Researcher: The target is the anti-anti-sigma factor from Pseudonocardia sp. MH-G8, possibly one domain of it. The binder is a nanobody, numbered straight along its chain rather than by an antibody scheme.
Target sequence: MSSTHVGDAVVVSLTGVVDMLTAPRLLPAVDDCVTDGRCTLLAVDLRQVTFLASAGLVALMDVREFAEGRGLPFRVVTGDNRRVLRPFEITGIGRAVTVCGSMSEALSAPGRSGS
Starting binder sequence: QVQLVESGGGLVQAGGSLKVSCAASGRTSDVFLVAWFRQAPGKEREFVSGIVNNGITFYADSVKGRFTISRDNTKNTVSLQMDSLKPEDTAVYYCAALEDENAIIGPEDEYKYWGQGTQVTVSS

Predicted structure:
């Protein structure tokens, strides 16, 4: 799990297995990055995730609620990663969050939502 | 060991409403998520909705906006309120419990505990 700033956007990147050991770190990492600076966009990058357990889906929904409470646009970058897209399709989470196919799409101007 | 018992199924006209309930007993403190699945004749069992022990909910696309999952902790009961019912919602509805936070939510084979099911029939 890593985080970076791209202009006024915060990007948190997850790699590998997102399970009960790793998922609880997501919201605190987002909170720390957003609280430390002026953030206009939060993106979570899932393109390198190899396994997304139920704990990981729950953590993404926690981040969504956090972002909504702050009025912060929140986007999830999946690319073509079926290990993420299939759980999203089955559980309906893909319509609860804004899903982007690329990081360039996720970082485009605020208010540009396809859903 | 967790035991699950569904109730509340029945026959309803299209556009109507029905509530199914799942009563849980046994070692329920180990349950991470309770889910509803359904199985129509000739089809595979599919995920409908789930509720996590912290209150987060999930809904399949086909039912979002029409179904509401809720939990009553005083009765150890999870309910599915089904509104604007359609004939395609006709199925046996199963309650299932997931203990393993490392499991995937959607696949039925990840769920260790199941009820026997309750029939919901939506007529036109």
């Amino acid at each position: 799990m890593s985080s970076t700033h791209v202009g006024d956007a915060v990007v948190v990147s997850l790699t590998g297995v997102v399970d009960m050991l790793t998922a609880p770190r997501l919201l605190p990492a987002v909170d720390d990055c957003v609280t430390d600076g002026r953030c206009t966009l939060l993106a979570v990058d899932l393109r390198q995730v190899t396994f997304l357990a139920s704990a990981g889906l729950v953590a993404l929904m926690d981040v969504r609620e956090f972002a909504e409470g702050r009025g912060l646009p929140f986007r999830v970058v999946t690319g073509d990663n079926r290990r993420v897209l299939r759980p999203f399709e089955i559980t309906g989470i893909g319509r609860a969050v804004t899903v982007c196919g690329s990081m360039s799409e996720a970082l485009s101007a605020p208010g540009r939502s396809g859903s | 060991q967790v035991q699950l018992v569904e109730s509340g199924g029945g026959l309803v006209q299209a556009g109507g409403s029905l509530k199914v309930s799942c009563a849980a007993s046994g070692r329920t403190s180990d349950v991470f998520l309770v889910a509803w699945f359904r199985q129509a004749p000739g089809k595979e069992r599919e995920f409908v909705s789930g509720i996590v022990n912290n209150g987060i909910t999930f809904y399949a696309d086909s039912v979002k906006g029409r179904f509401t999952i809720s939990r009553d902790n005083t009765k150890n009961t999870v309910s599915l309120q089904m509104d604007s019912l359609k004939p395609e919602d006709t199925a046996v509805y199963y309650c299932a419990a997931l203990e393993d936070e490392n499991a995937i939510i959607g696949p039925e084979d990840e769920y260790k505990y199941w009820g026997q099911g309750t029939q919901v029939t939506v007529s036109s």
How does the starting design sit?

Modeller: On a surface built from two target helices and nearby loops. The binder's CDR2 covers the first helix: V52, I56 and F58 all pack on V58, and I56 and F58 also reach M61. F58 extends to L57 and T91, and Y59 pairs backbone to backbone with T91. In CDR3, E101 and A103 make backbone hydrogen bonds at the target's S54, the side chain of N102 bonds to the backbone of M20, I104 rests on F51, and I105 fills in against S54, L57 and T91. From the framework, F47 covers I90 and T91, while D61 forms a salt bridge with R95. The poses are computed, and so is every outcome we discuss: each is a structure prediction model's score for the interface, with no experiment behind it.

Researcher: Take CDR2 first, with I56Y. The isoleucine packs on the target's V58 and M61. What does tyrosine do?

Modeller: The modelled interface improves, and I56Y becomes the running best. Y56 keeps V58 and M61, extends to D62 and E65, and hydrogen-bonds to D62. F58 gives up its contact with V58. A likely reason is that tyrosine offers both an aromatic ring and a polar group where the greasy patch meets acidic residues.

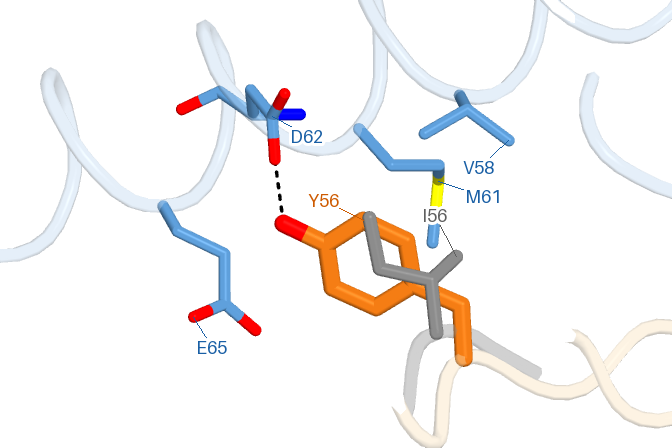
Close-up of I56Y, with the old side chain in gray, the new one in orange and the target's V58, M61, D62 and E65 in blue. The close-ups each come from a single predicted structure, whose polar contacts are dashed; the text goes by what most predictions agree on, which may be fewer bonds.

Researcher: Next is I105M in CDR3. That isoleucine packs on the target's S54, L57 and T91.

Modeller: This design is less likely to bind, by the model, so Y56 with I105 stays the running best. The whole pose shifts, and M105 has no lasting contact with the target. The binder's F47 slides from I90 towards G92 and R95, V52 loses V58, and Y59 loses its backbone pairing with T91. The contacts show the shift but not why one greasy side chain in place of another should cause it.

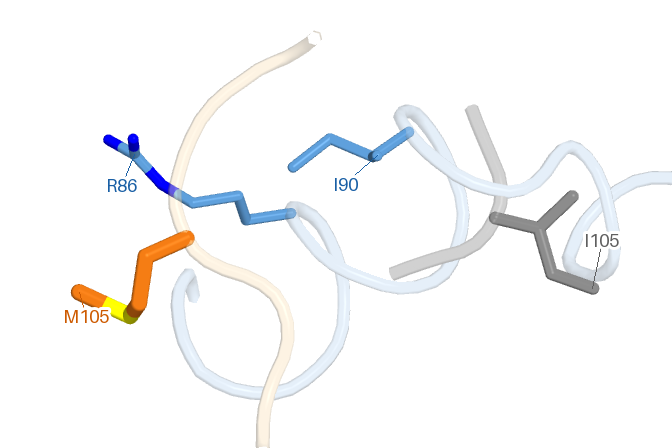
Close-up of I105M, with the old binder laid onto the new pose and the target's R86 and I90 drawn.

Researcher: Back to position 56, with Y56F. The tyrosine packs on V58, M61, D62 and E65 and hydrogen-bonds to D62. Phenylalanine keeps the ring and drops the hydroxyl.

Modeller: The mutation is predicted to diminish binding, and Y56 stays. F56 still packs on all four target residues; only the hydrogen bond to D62 is gone. That bond therefore probably accounts for part of tyrosine's advantage.

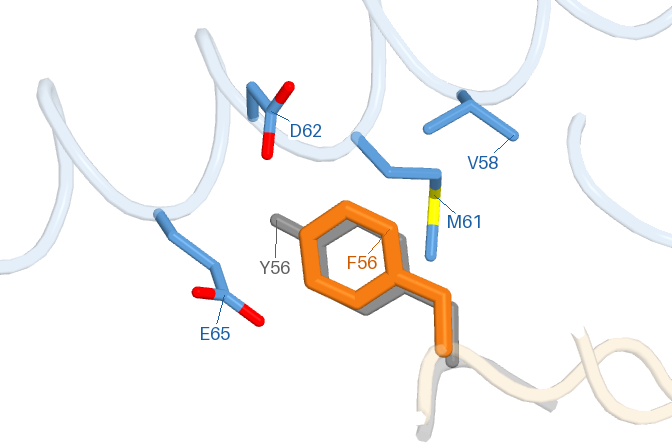
Close-up of Y56F, with the target's V58, M61, D62 and E65 drawn.

Researcher: Now I104Q. The isoleucine's one target contact is packing on F51.

Modeller: This one is predicted to boost binding by a wide margin, and Q104 joins Y56 in the running best. The glutamine still packs on F51 and adds a hydrogen bond from its side chain to the backbone of L52. The polar side chain probably suits this loop because it can satisfy exposed backbone, which isoleucine cannot.

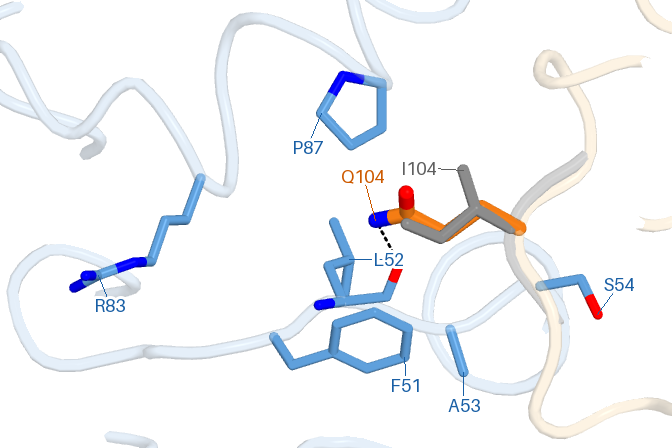
Close-up of I104Q, with the target's F51, L52, A53, S54, R83 and P87 drawn.

Researcher: N102R comes next. The asparagine packs on M20, and its side chain hydrogen-bonds to that residue's backbone. The target's D19 is close by, so could a positive charge help?

Modeller: The model says no: N102R is predicted to be severely damaging, and N102 is kept. R102 packs on M20 but makes no hydrogen bond there, and no contact with D19 appears. Elsewhere, F32 loses V58 and F58 loses I93. The larger, charged side chain probably cannot stand in for the compact amide.

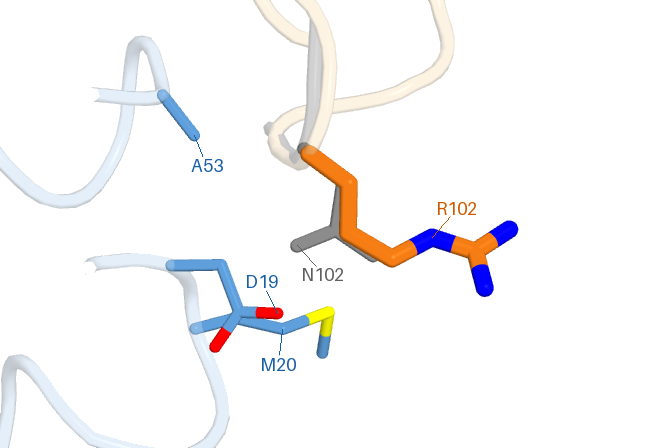
Close-up of N102R, with the target's D19, M20 and A53 drawn.

Researcher: What about Y59F? This tyrosine's contact with T91 is backbone to backbone.

Modeller: The mutation is predicted to be tolerated, with the score essentially unchanged. The running best keeps Y59. F59 makes the same backbone pairing with T91, which fits a position where the side chain's hydroxyl has no role at the interface.

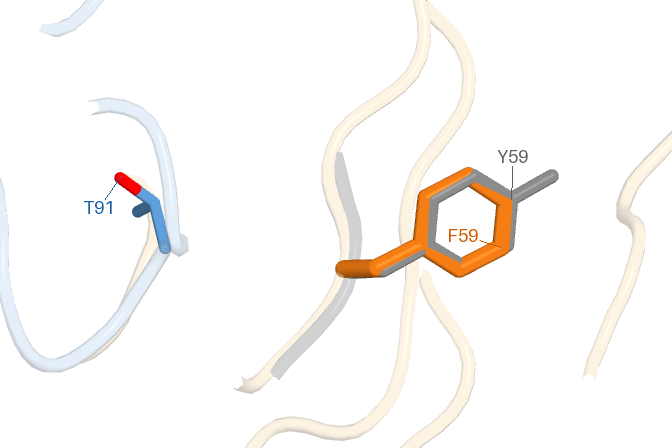
Close-up of Y59F, with the target's T91 drawn.

Researcher: Then I105E, which puts a negative charge where isoleucine packs on S54, L57 and T91.

Modeller: It is predicted to destabilize the complex badly, and I105 remains. The pose moves and E105 holds no target residue. F47 leaves I90 and T91 for G92 and R95, V52 loses V58, and the backbone of the binder's T57 picks up a hydrogen bond to R64. The likely reason is that a charged side chain is a poor match for a largely greasy pocket.

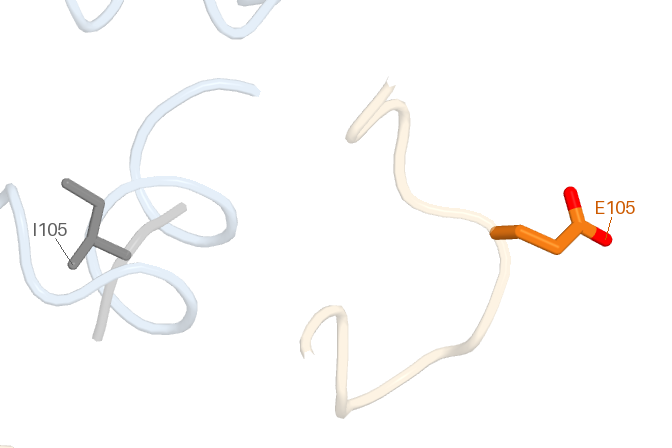
Close-up of I105E, with the old binder laid onto the new pose and no target residue near enough to be drawn.

Researcher: L98Y sits at the start of CDR3. The leucine only grazes the target's S54.

Modeller: By the model, this design is less likely to bind, and L98 is retained. Y98 does gain a hydrogen bond to S54, so the listed contacts do not explain the loss. An extra bond is evidently no guarantee of a better score.

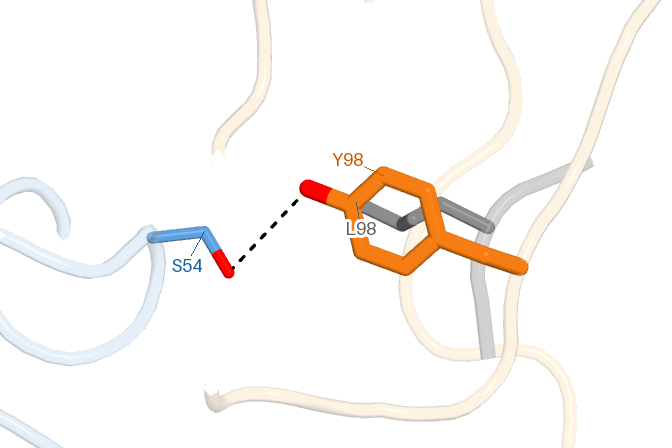
Close-up of L98Y, with the target's S54 drawn.

Researcher: Position 56 again, now Y56Q. The tyrosine has its four packing contacts and the bond to D62. Glutamine is polar but has no ring.

Modeller: The modelled interface deteriorates, so Y56 holds its place. Q56 hydrogen-bonds to both D62 and E65, yet it packs only on M61. F58 regains V58 but loses I93, and the framework's K64 loses R95. Polar contacts alone seem not to make up for the ring's broad packing.

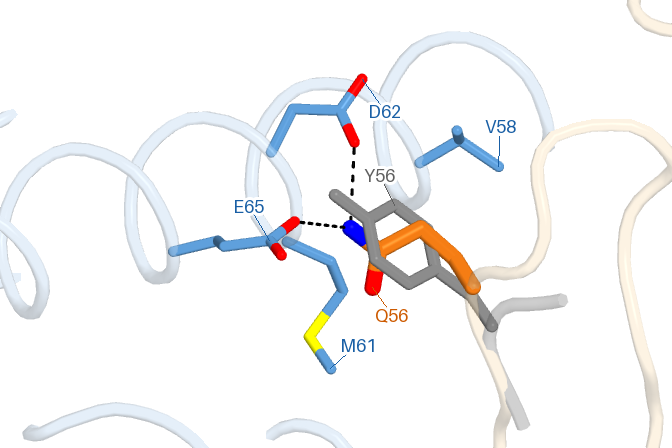
Close-up of Y56Q, with the target's V58, M61, D62 and E65 drawn.

Researcher: How much rests on F58? It packs on L57, M61, T91 and I93, and F58G removes the side chain altogether.

Modeller: The mutation is predicted to be highly damaging, and F58 stays. The model no longer settles on a trustworthy arrangement of the two proteins, so there are no new contacts to read. Glycine has nothing to offer in place of the large aromatic side chain that bridges the two helices, which is probably the cause.

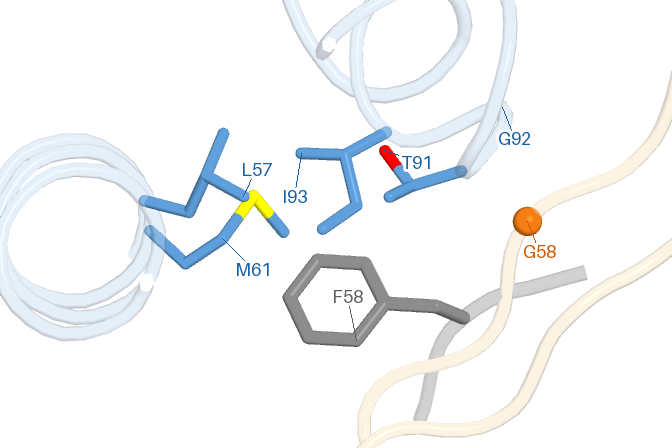
Close-up of F58G, with the target's L57, M61, T91, G92 and I93 drawn.

Researcher: Now a pair, N54D + N102Y. N54 lightly brushes V58 and D62; N102 packs on M20 and bonds to its backbone.

Modeller: Together they are predicted to diminish binding sharply, and both asparagines are kept. The predicted complex is too uncertain to give contacts for either new residue. D54 would bring a negative charge near the target's acidic D62, and Y102 would give up the amide, but the pair cannot show which matters more.

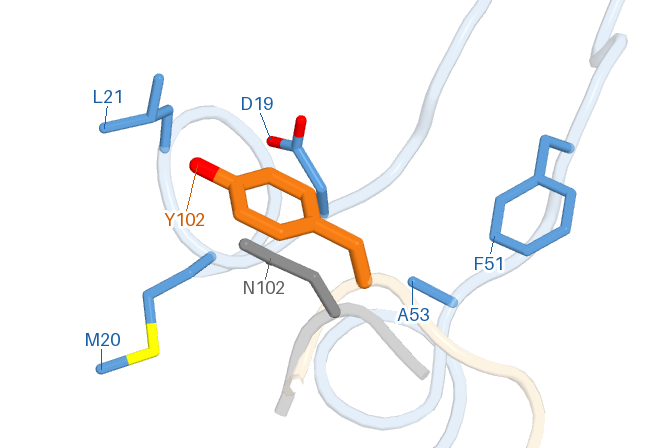
Close-up of N102Y from the design N54D + N102Y, with the target's D19, M20, L21, F51 and A53 drawn.

Researcher: V52L is a small step: one greasy side chain for a slightly larger one. The valine packs on V58.

Modeller: Small as it is, the interface deteriorates greatly in the model, and V52 is kept. L52 still packs on the target's V58, but F58 loses I93 and E101 loses its backbone pairing with S54. The extra bulk may disturb the neighbouring fit, though that is only an inference.

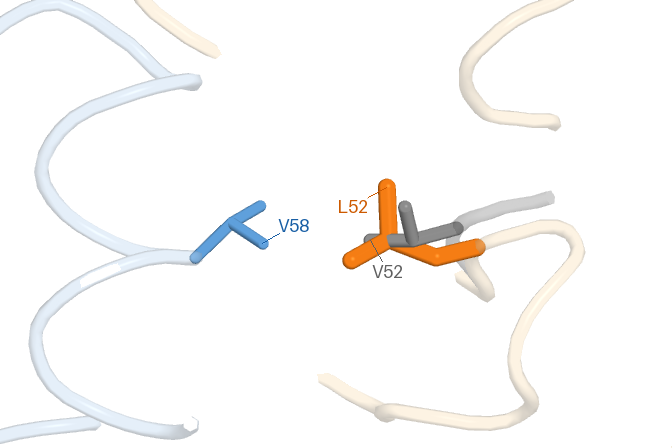
Close-up of V52L, with the target's V58 drawn.

Researcher: Another pair: Y56I + I105M. Y56 has its four packing contacts and the bond to D62; I105 packs on S54, L57 and T91.

Modeller: This design is far less likely to bind, by the model, and neither mutation is carried forward. I56 packs only on M61. M105 stays in place this time, packing on S54 and T91 with a backbone hydrogen bond to S54, but it misses L57. F32 loses V58, F58 trades I93 for V58, and K64 loses R95. The pair does not separate the two effects.

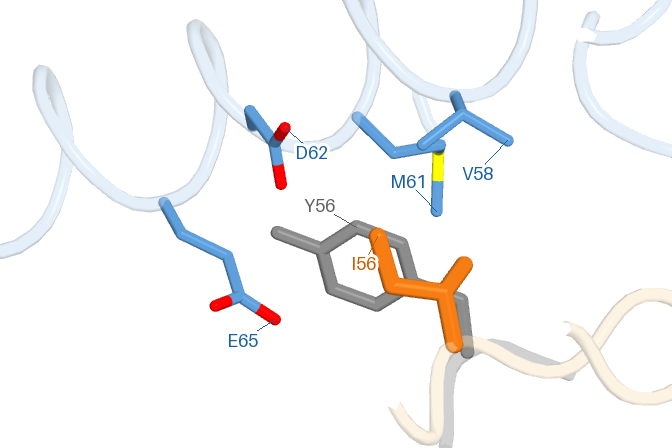
Close-up of Y56I from the design Y56I + I105M, with the target's V58, M61, D62 and E65 drawn.

Researcher: And L98M + N102Y? L98 grazes S54, while N102 has its packing and hydrogen bond at M20.

Modeller: The two together are predicted to be strongly damaging, so L98 and N102 remain. Again the model gives no reliable placement, and there are no contacts to compare. Losing the asparagine's bond may contribute, but this design does not isolate it.

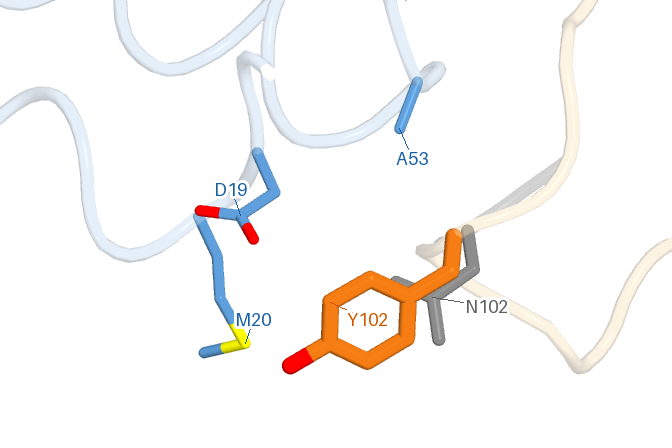
Close-up of N102Y from the design L98M + N102Y, with the target's D19, M20 and A53 drawn.

Researcher: Try Y56I by itself, then, against the same tyrosine contacts: V58, M61, D62 and E65, with the bond to D62.

Modeller: Alone, it is predicted to weaken binding plainly, and Y56 stays. I56 packs only on M61, while F58 gains V58 and loses I93. Isoleucine has neither the ring's reach nor a polar group for D62, which probably explains the drop.

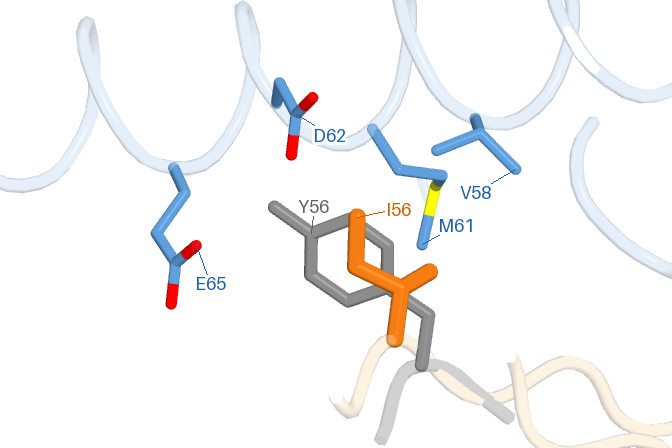
Close-up of Y56I, with the target's V58, M61, D62 and E65 drawn.

Researcher: Next, E101I. The glutamate packs on M20, pairs backbone to backbone with S54 and A55, and makes a further backbone hydrogen bond to S54.

Modeller: The complex is predicted to be heavily destabilized, and E101 is kept. I101 keeps no firm hold on the target, so the backbone bonds go too. F47 also loses T91, and K64 loses R95. A greasy side chain appears to suit this spot poorly, though the contacts do not say how it undoes the backbone pairing.

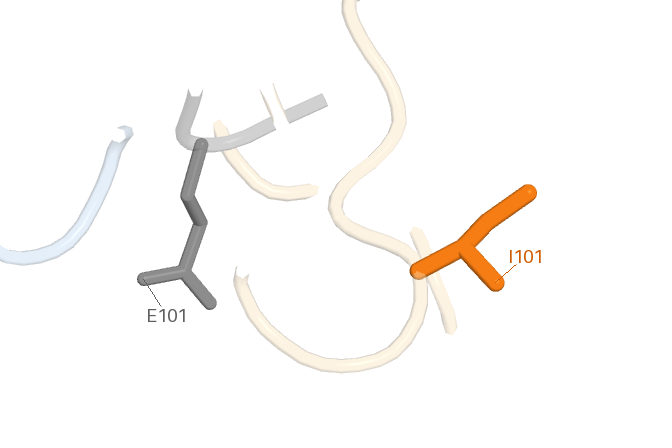
Close-up of E101I, with the old binder laid onto the new pose and no target residue near enough to be drawn.

Researcher: Then E101Q + I105M. E101 has the contacts just described, and I105 packs on S54, L57 and T91.

Modeller: The pair is predicted to be advantageous, and both mutations enter the running best beside Y56 and Q104. Q101 keeps the backbone pairing with S54 and A55 but drops the packing on M20 and the extra bond to S54. M105 packs on the same three residues as isoleucine and adds a backbone hydrogen bond to S54. Glutamine removes a charge while staying polar, which may help, but the gain belongs to the pair.

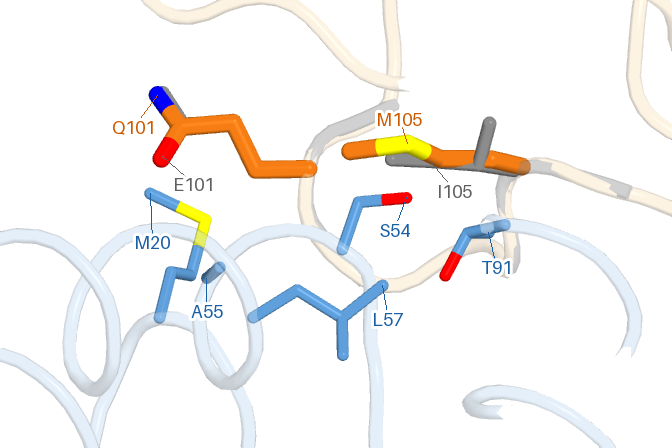
Close-up of E101Q + I105M, with the target's M20, S54, A55, L57 and T91 drawn.

Researcher: A103S adds just a hydroxyl. The alanine makes two kinds of hydrogen bond to S54, both through its own backbone.

Modeller: Even so, it is predicted to be severely damaging, and A103 stays. S103 merely skims A53 and S54, with both kinds of backbone bond gone. M105 loses its packing on S54, and K64 loses R95. The added size and polarity probably disturb a close approach.

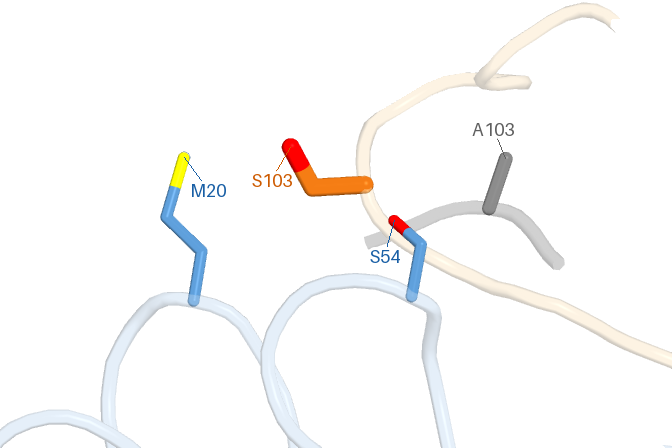
Close-up of A103S, with the target's M20 and S54 drawn.

Researcher: Finally, Q104L. The glutamine packs on F51 and hydrogen-bonds to the backbone of L52.

Modeller: The model predicts a steep loss of binding, and Q104 is retained. The pose shifts and L104 has no stable target contact. F47 leaves I90 and T91 for R95, V52 loses V58, and F58 picks up A96. Leucine cannot make the glutamine's side-chain hydrogen bond, which is the likeliest reason.

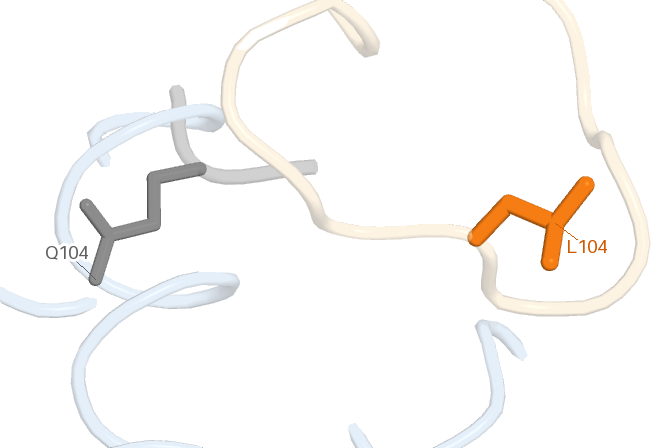
Close-up of Q104L, with the old binder laid onto the new pose and no target residue near enough to be drawn.

Researcher: So which design comes out on top?

Modeller: The one carrying I56Y + I104Q + E101Q + I105M, which is predicted to bind far better than the starting design.
Final binder sequence: QVQLVESGGGLVQAGGSLKVSCAASGRTSDVFLVAWFRQAPGKEREFVSGIVNNGYTFYADSVKGRFTISRDNTKNTVSLQMDSLKPEDTAVYYCAALEDQNAQMGPEDEYKYWGQGTQVTVSS

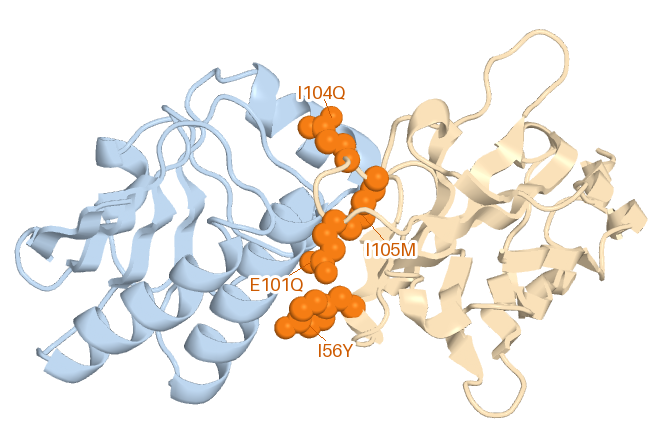
The whole final complex, with the target in pale blue, the binder in pale orange and the side chains that differ from the start as orange spheres.

Researcher: What does this target want from a binder?

Modeller: The predictions favor a greasy, aromatic CDR2 with a polar edge. F58 should keep its large ring across L57, M61, T91 and I93, and V52 its modest size against V58. Position 56 wants tyrosine, with both ring and hydroxyl: phenylalanine, glutamine and isoleucine all score worse. Position 59 works through its backbone, so tyrosine and phenylalanine serve equally well.

In CDR3, the predictions favor close backbone pairing with S54 and A55, plus side chains that bond to loop backbone. Position 104 wants glutamine, not isoleucine or leucine. Position 102 wants asparagine: arginine fails alone, and tyrosine fails in two pairs, though never tested by itself. Position 103 wants alanine's small size. Position 101 accepts glutamate or glutamine but not isoleucine.

Position 105 needs an uncharged, greasy side chain. Methionine there depends on its surroundings: it scores worse alone in an earlier background and better alongside E101Q once Q104 is present, so its own share is unsettled. Above all, avoid a charge at 105, added bulk at 52 or 103, and trading the polar side chains at 101, 102 and 104 for greasy ones. And don't judge a mutation by its new hydrogen bonds alone, as L98Y and Y56Q both show.